Designing a minibinder against phosphoenolpyruvate--glycerone phosphotransferase

The target is phosphoenolpyruvate--glycerone phosphotransferase from Lactobacillales.

Target sequence: MSNLLILVSHSPQITEGLKELLETMVPDDNNRFEVIAAGGTDDGEIGTSVNRILDPILANPDKEIFIFTDMGSAVLSAETALDFLDDDAKSHTHLVKGPLVEGAYVGAVQSTIDRTPEELLQAVKKQS

Starting binder sequence: SSEEVEEAREVLKELAKSEGVSESELDDFTRNVFRYMREKGKSEEEALRRFLEILKRILARRQ

Predicted complex (target, then binder):
Amino acid sequence: MSNLLILVSHSPQITEGLKELLETMVPDDNNRFEVIAAGGTDDGEIGTSVNRILDPILANPDKEIFIFTDMGSAVLSAETALDFLDDDAKSHTHLVKGPLVEGAYVGAVQSTIDRTPEELLQAVKKQS
Amino acid sequence: SSEEVEEAREVLKELAKSEGVSESELDDFTRNVFRYMREKGKSEEEALRRFLEILKRILARRQ
Repeated sequence: MSNLLILVSHSPQITEGLKELLETMVPDDNNRFEVIAAGGTDDGEIGTSVNRILDPILANPDKEIFIFTDMGSAVLSAETALDFLDDDAKSHTHLVKGPLVEGAYVGAVQSTIDRTPEELLQAVKKQS
Repeated sequence: SSEEVEEAREVLKELAKSEGVSESELDDFTRNVFRYMREKGKSEEEALRRFLEILKRILARRQ
């Protein structure tokens, strides 16, 4: 089973750049993770969008999903997205605390080895 | 209602302190959430009620 890593920042460029970094620097021969750059508004401007967070979750009901946020209202937007999920989707969706870049990198690495969601969350916490 | 608007404002002020964000940033966040709910067909009153519920849950996690 592969993990879905959703990156949330006010900047679409930060999340696109981080997606590229993870896909380049973390070897993933067995397709153990997928990265979604969900930064910015629906129009690609500075801000956040509940839709950009929710759409990938709803499209991937069979994955364990980890949301990484940078700061401020990006955290609130992610929490709001979680509140709109039904119980099944919510049970497979995890808001990861910690710095966006280091947290997502650790999350990608942990996805390539057999980790439970709880073990992945703990690994991110230890590195932050 | 005007009571719900005032209560939402008070919760947003507490969240601004908790998250270290400006009220202007929270205004942008609020607009985004309402846009989402209105696109899903909620009336303005339904959206406000749901938003207040969401804010209270978010704040409760911080206590």

Nothing here is measured experimentally; all structures and binding effects are computational predictions.

1. The starting binder is our first reference, and this variant gives it R50->I, I54->Y and R62->N. Binder R50 and R62 form salt bridges with target D83 and E79 respectively, while binder I54 rests against target T80, D83 and F84. Predicted outcome: a large loss of affinity. No reliable bound structure emerges. Removing positive charges and crowding position 54 are both possible causes.

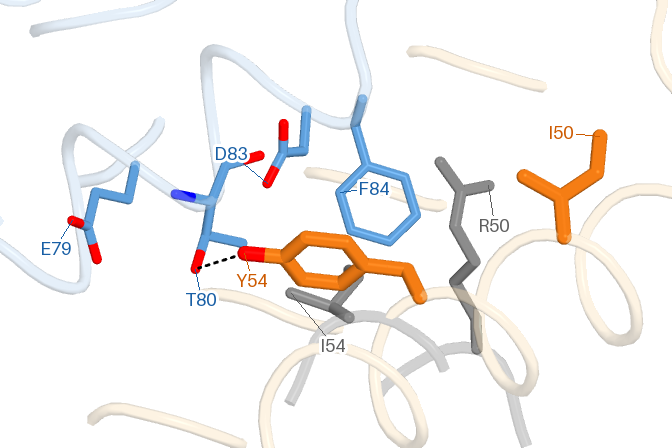
I54->Y and R50->I near target E79, T80, D83 and F84, with old side chains gray, new ones orange and target residues blue. In every panel, a dashed line is a polar contact in that particular model; some don't hold up in repeat predictions, and the text doesn't count them.

2. Next come N32->L and Y36->F in binder helix 2. The asparagine hydrogen-bonds to the backbone of target T48, and the tyrosine covers target V50, N51, L54 and F84. With these mutations, predicted binding weakens sharply, and the binder's placement becomes uncertain. Both remove polar groups, which may matter here, but their effects cannot be separated.

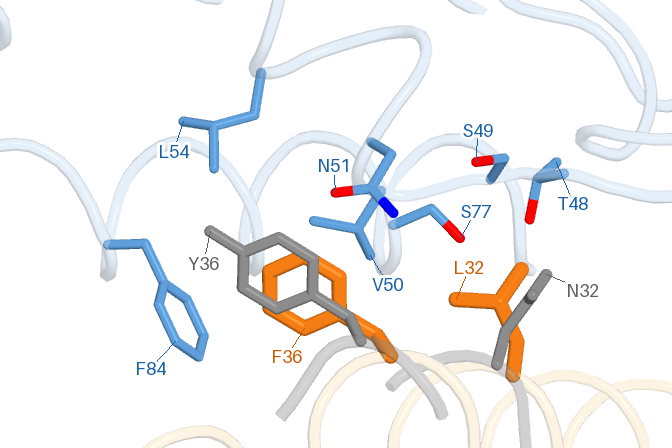
Y36->F and N32->L beside target T48, V50, N51, L54 and F84.

3. Consider E25->D and E39->Q, also in helix 2. Binder E25 hydrogen-bonds to target H10 and S73; binder E39 hydrogen-bonds to target N51 and lies near target D42. This variant shows improved predicted binding and becomes the reference. Both new residues keep those bonds, although binder E19 loses its packing against target L76. Glutamine probably relieves repulsion from the acidic target D42, and the shorter aspartate may hold its partners with less flexibility. Either could explain the gain.

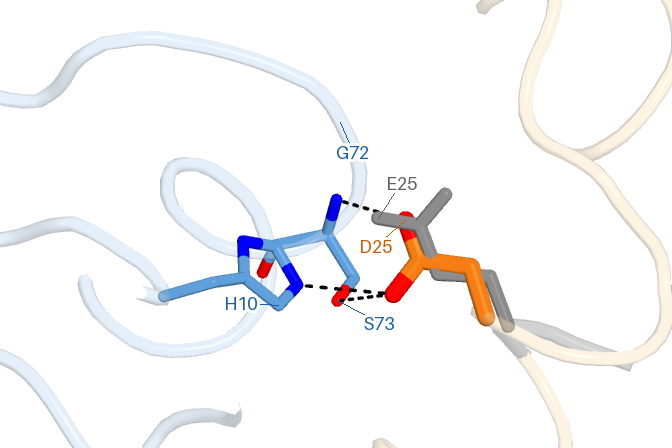
E25->D beside target H10, G72 and S73.

4. This variant combines E19->I in helix 1 with D25->P. Binder E19 only grazes target V75, whereas binder D25 bonds to target H10 and S73. Predicted binding after these mutations: greatly reduced. The isoleucine reaches target L76, but the proline keeps only a faint contact with target S73. The lost hydrogen bonds are a likely cause, since proline's side chain cannot make them.

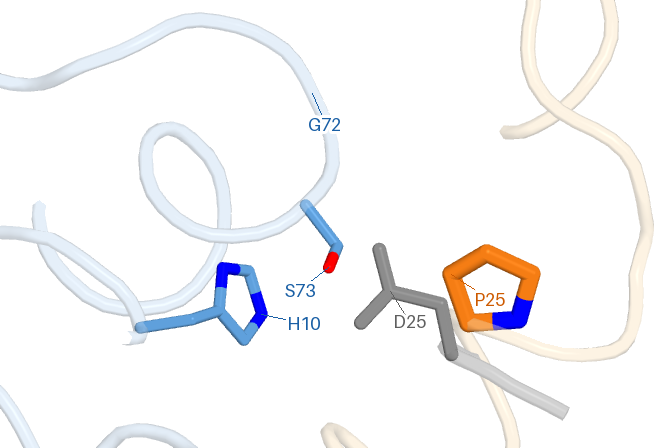
D25->P beside target H10, G72 and S73.

5. I58->W changes a helix 3 residue that leans on target E79. The mutation is worth a look because, alone, it severely impairs predicted binding. Tryptophan touches target L76, E79 and T80, while binder R50 loses its salt bridge to target D83. The bulky ring may shift how the helix sits, so a broader contact need not mean a better fit.

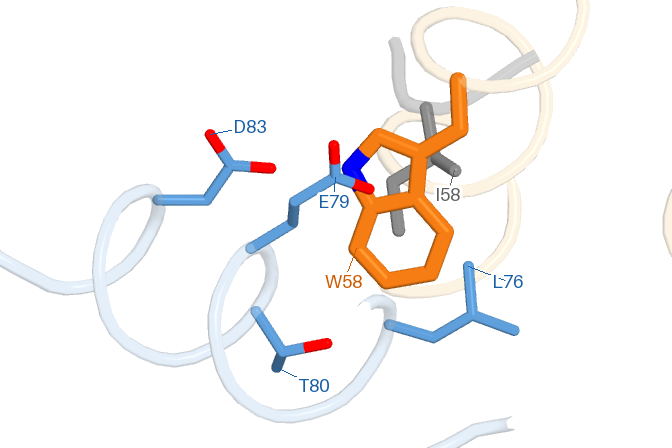
I58->W among target L76, E79, T80 and D83.

6. I58->L replaces the same isoleucine, next to target E79, with its isomer. This mutation leaves predicted binding about as it is, and the reference keeps I58. Leucine contacts target L76 and E79, while binder I54 loses contact with target D83. An aliphatic side chain of the same size appears to be tolerated.

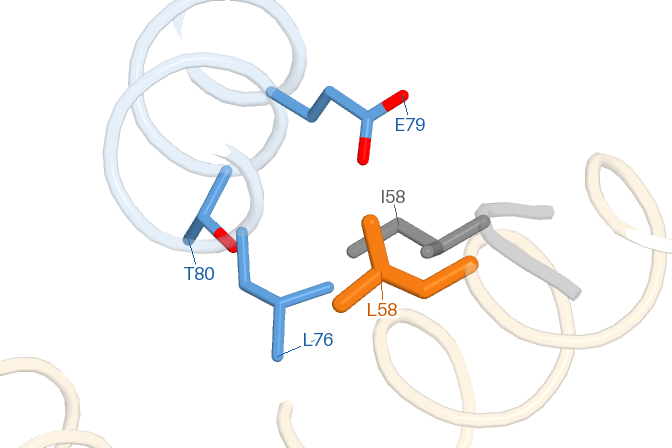
I58->L near target L76, E79 and T80.

7. Now take D25->L and F29->S. The aspartate bonds to target H10 and S73, and the phenylalanine, one helical turn along, lies across target S73, L76 and S77. Predicted outcome: a large drop in affinity. The complex cannot be modelled confidently, plausibly because a polar anchor and a broad packing surface disappear together.

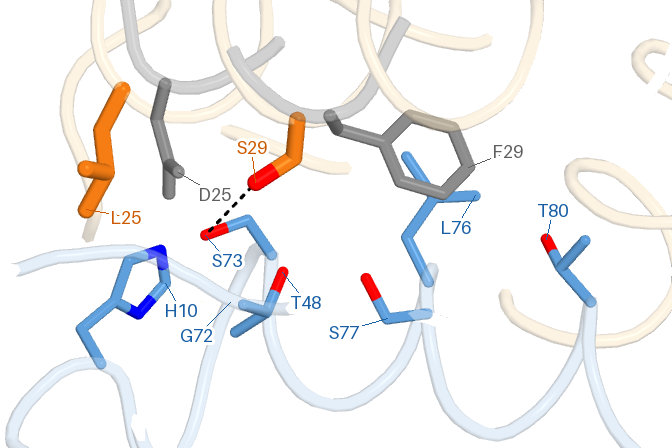
F29->S and D25->L near target H10, S73, L76 and S77.

8. F29->W enlarges the ring facing target S73, L76 and S77, and I58->V shortens the side chain against target E79. With this pair, computed binding weakens greatly. Tryptophan hydrogen-bonds to target T80 and the backbone of target L76, while valine scarcely reaches the target. Elsewhere, binder V21 loses its packing on target G72, binder D25 a hydrogen bond to target S73, and binder R50 its salt bridge. The new bonds may come at the expense of the overall fit.

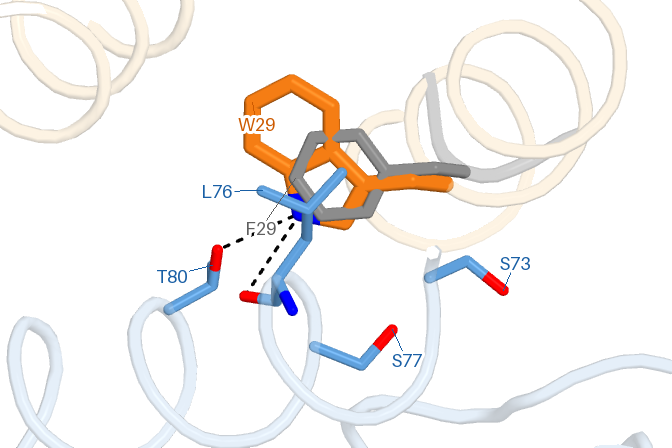
F29->W against target S73, L76, S77 and T80.

9. Here the mutations are R35->K and R57->P. Binder R35 brushes target D42 and D43, and binder R57 forms a salt bridge with target D83. The variant shows much reduced predicted binding, with no dependable bound arrangement. Proline is the likelier culprit, since it removes a charge and can disrupt helix 3, whereas lysine stays positive.

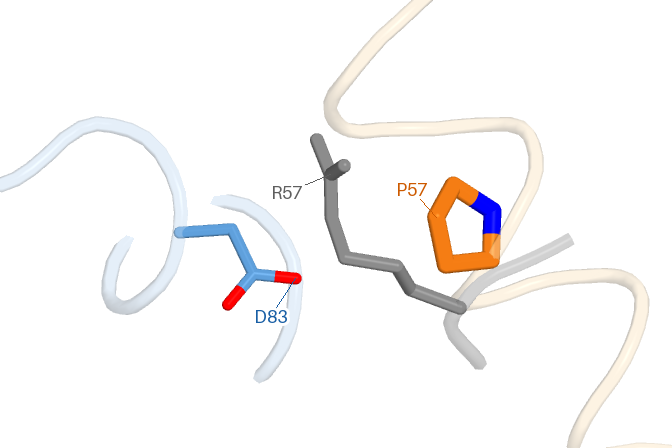
R57->P beside target D83.

10. R35->A trims the arginine on the fringe of target D42 and D43, and I58->E replaces the isoleucine against target E79. Expected binding after both mutations: far weaker. No trustworthy structure results, but repulsion between the new glutamate and target E79 is a reasonable guess.

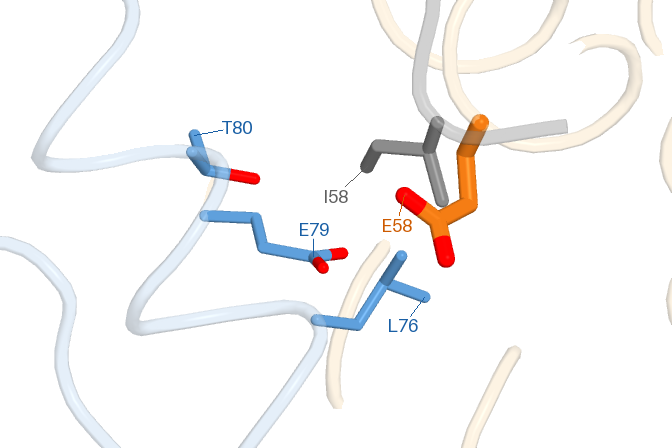
I58->E near target L76, E79 and T80.

11. R50->M replaces a helix 3 arginine that forms a salt bridge with target D83, hydrogen-bonds to its backbone and touches target F84. It is instructive because predicted binding hardly moves; the reference keeps R50. Methionine retains the contact with target F84, while target D83 gains a salt bridge from binder R61 and loses packing from binder I54. The charge at position 50 seems dispensable, perhaps because another arginine compensates.

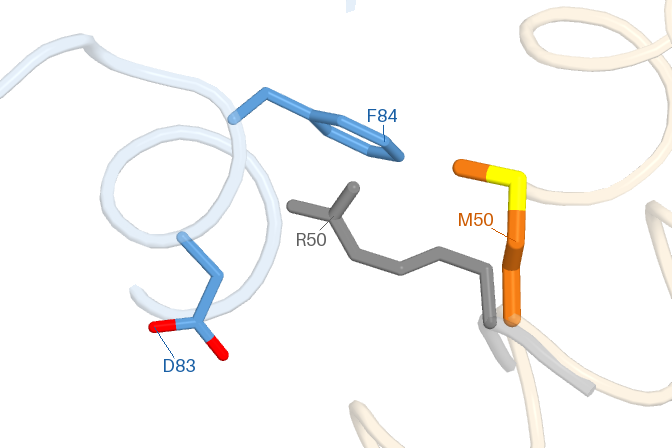
R50->M beside target D83 and F84.

12. Helix 2 receives L26->Y, F29->A and R35->M. The leucine lightly touches target L76, the phenylalanine covers target S73, L76 and S77, and the arginine skims target D42 and D43. Together these mutations weaken predicted binding severely, leaving the complex poorly defined. Losing the ring at binder position 29 is a plausible cause, though it is not isolated.

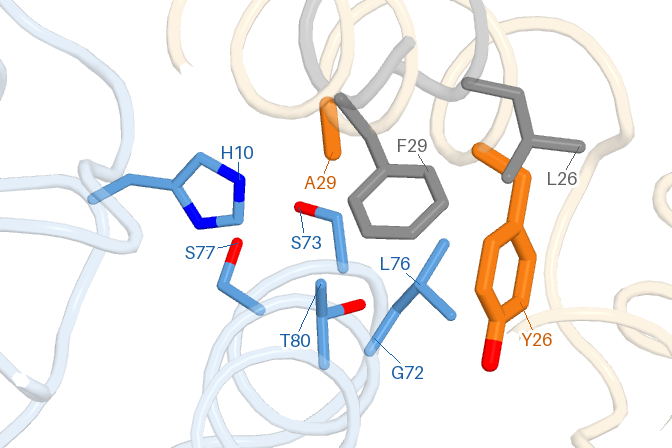
F29->A and L26->Y near target S73, L76, S77 and T80.

13. This variant carries F29->V, I54->Y and I58->M. The old residues line one target helix: the phenylalanine meets target S73, L76 and S77, and the isoleucines meet target E79, T80, D83 and F84. Predicted outcome: a steep loss of affinity. The new contacts cannot be assigned reliably. Reshaping so much hydrophobic surface probably spoils its match to that helix.

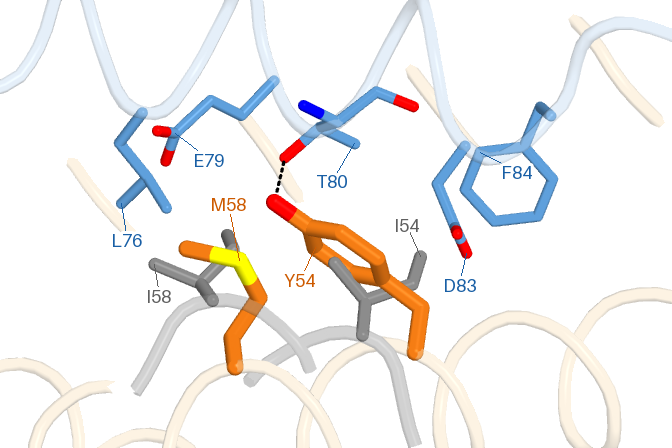
I54->Y and I58->M along target L76, E79, T80, D83 and F84.

14. D25->T, F29->Y and I58->Y alter, respectively, the hydrogen bonding to target H10 and S73, the ring over target S73, L76 and S77, and the contact with target E79. With all three, modelled binding falls sharply. Binder Y29 hydrogen-bonds to target T80 and binder Y58 spreads over target V75, L76 and E79, but threonine loses the aspartate's bonds. Binder V21 also loses its packing, and binder R62 its salt bridge. The missing polar anchor and the bulk at position 58 are both suspects.

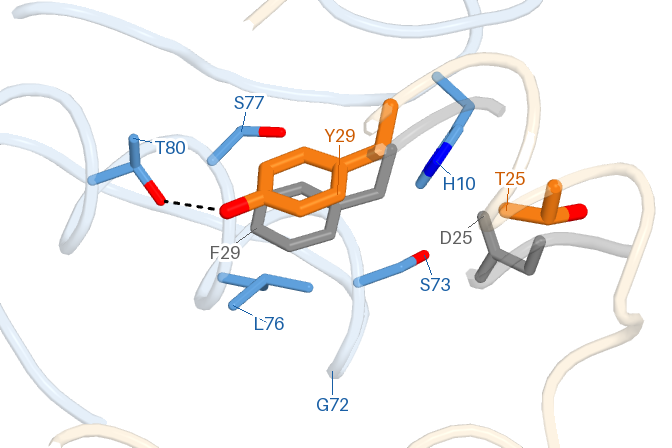
F29->Y and D25->T near target H10, S73, L76, S77 and T80.

15. Next are Y36->M and Q39->Y. Binder Y36 sits on target V50, N51, L54 and F84, and binder Q39 hydrogen-bonds to target N51. The variant shows greatly reduced predicted binding. Methionine misses target L54, and the new tyrosine finds no stable partner. Thinner packing and the lost hydrogen bond may both contribute.

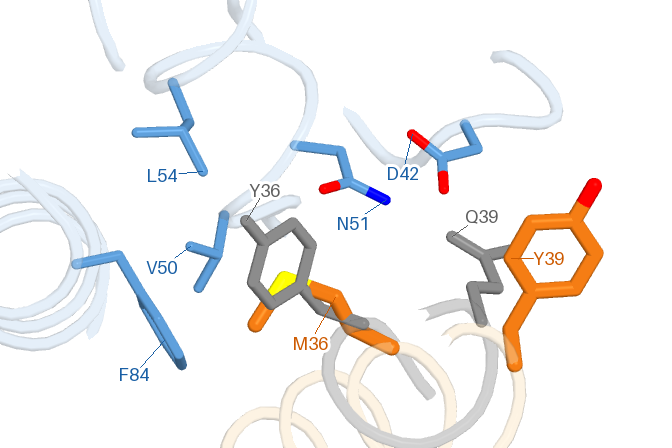
Y36->M and Q39->Y near target D42, V50, N51, L54 and F84.

16. V21->I adds one carbon to a binder loop residue resting on target G72. Predicted binding after this mutation: improved. Isoleucine reaches target S73 and L76 as well as G72, which apparently outweighs a lost hydrogen bond between binder N32 and the backbone of target V50. This variant, carrying I21, D25 and Q39, becomes the reference.

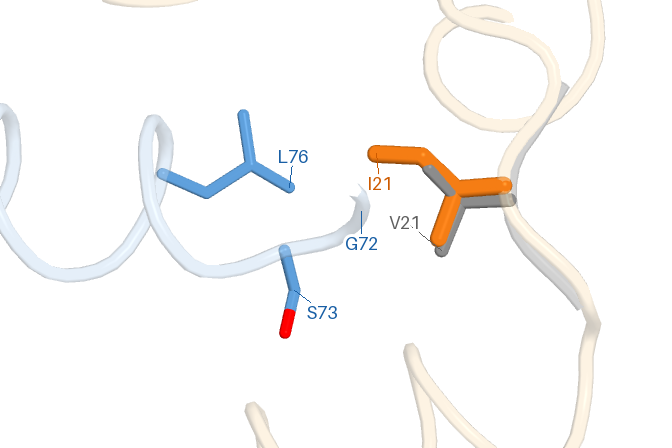
V21->I against target G72, S73 and L76.

17. R61->Y replaces a helix 3 arginine that forms a salt bridge with target E79. It deserves attention because this single mutation badly impairs predicted binding. No convincing bound structure remains. Tyrosine cannot supply the charge, so the ion pair probably helps hold this end of the helix in place.

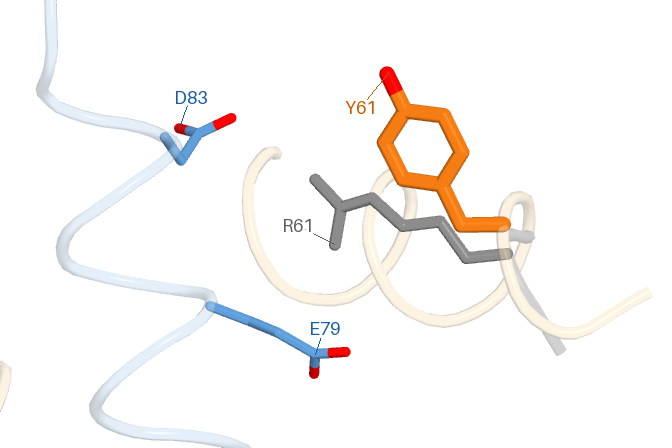
R61->Y near target E79 and D83.

18. M37->I changes a helix 2 residue in contact with target F84. This mutation weakens predicted binding, though less drastically than the previous one. Isoleucine still touches target F84, binder N32 gains hydrogen bonds to target S77 and the V50 backbone, and binder I58 reaches target L76. However, target D83 loses its salt bridge with binder R50 and its packing with binder I54. The branched side chain may shift the helices, but these mixed changes do not clearly explain the result.

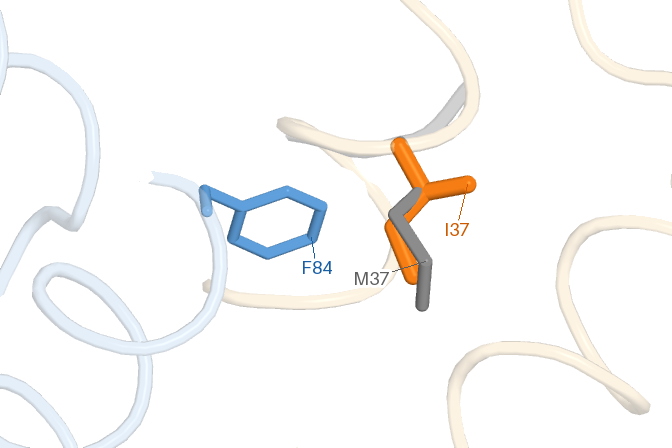
M37->I beside target F84.

19. This variant combines L26->M, F29->Y and K42->F. The leucine just reaches target L76, the phenylalanine lies on target S73, L76 and S77, and the loop lysine has no consistent target contact. Together the mutations strengthen predicted binding, and all are kept. Binder M26 settles against target L76, binder Y29 preserves the ring's packing and hydrogen-bonds to target T80, and binder F42 grazes target F84. The added packing and hydrogen bond probably help, though no single mutation can take the credit. Tyrosine also appears in variant 14, which suggests that its value depends on the surrounding residues.

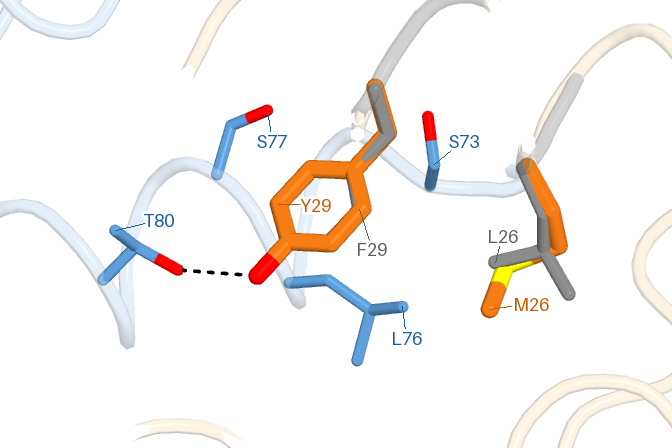
F29->Y and L26->M against target S73, L76, S77 and T80.

Variant 19 is the best design overall, with predicted binding far better than that of the start. It carries V21->I, E25->D, L26->M, F29->Y, E39->Q and K42->F.

Final binder sequence: SSEEVEEAREVLKELAKSEGISESDMDDYTRNVFRYMRQKGFSEEEALRRFLEILKRILARRQ

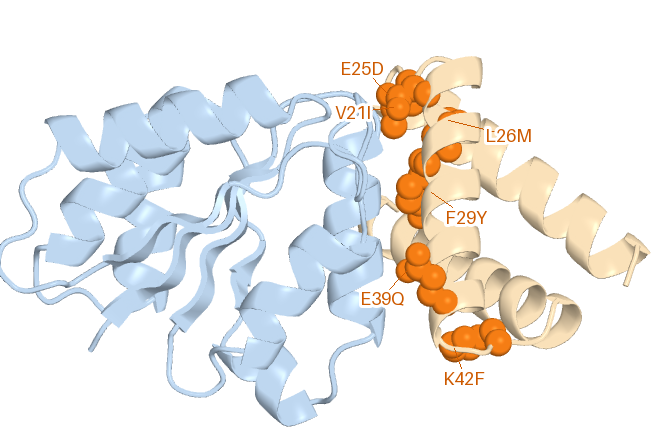
The final complex, with the target pale blue, the binder pale orange and side chains that differ from the start as orange spheres.

What does this target want from a binder? Along the target surface from G72 to F84, the predictions favor well-fitted hydrophobic side chains: isoleucine at binder positions 21 and 54, methionine at 26 and 37, and isoleucine or leucine at 58. At binder position 29 they favor a six-membered aromatic ring, with tyrosine able to bond to target T80. Binder Y36 extends the packing onto target V50, N51 and L54.

Around this core, the predictions favor aspartate at binder position 25 for target H10 and S73, and neutral glutamine at 39 for target N51. The acidic target residues E79 and D83 are met by the arginines of binder helix 3. The evidence is clearest for binder R61, while binder R50 can give way to methionine.

The predictions disfavor tryptophan at binder position 58, isoleucine at 37 and tyrosine at 61. Less certainly, because these mutations come in combinations, they also argue against proline in the contacting helices, small residues or tryptophan at 29, tyrosine at 54, an acid at 58, and replacing binder D25 or Y36.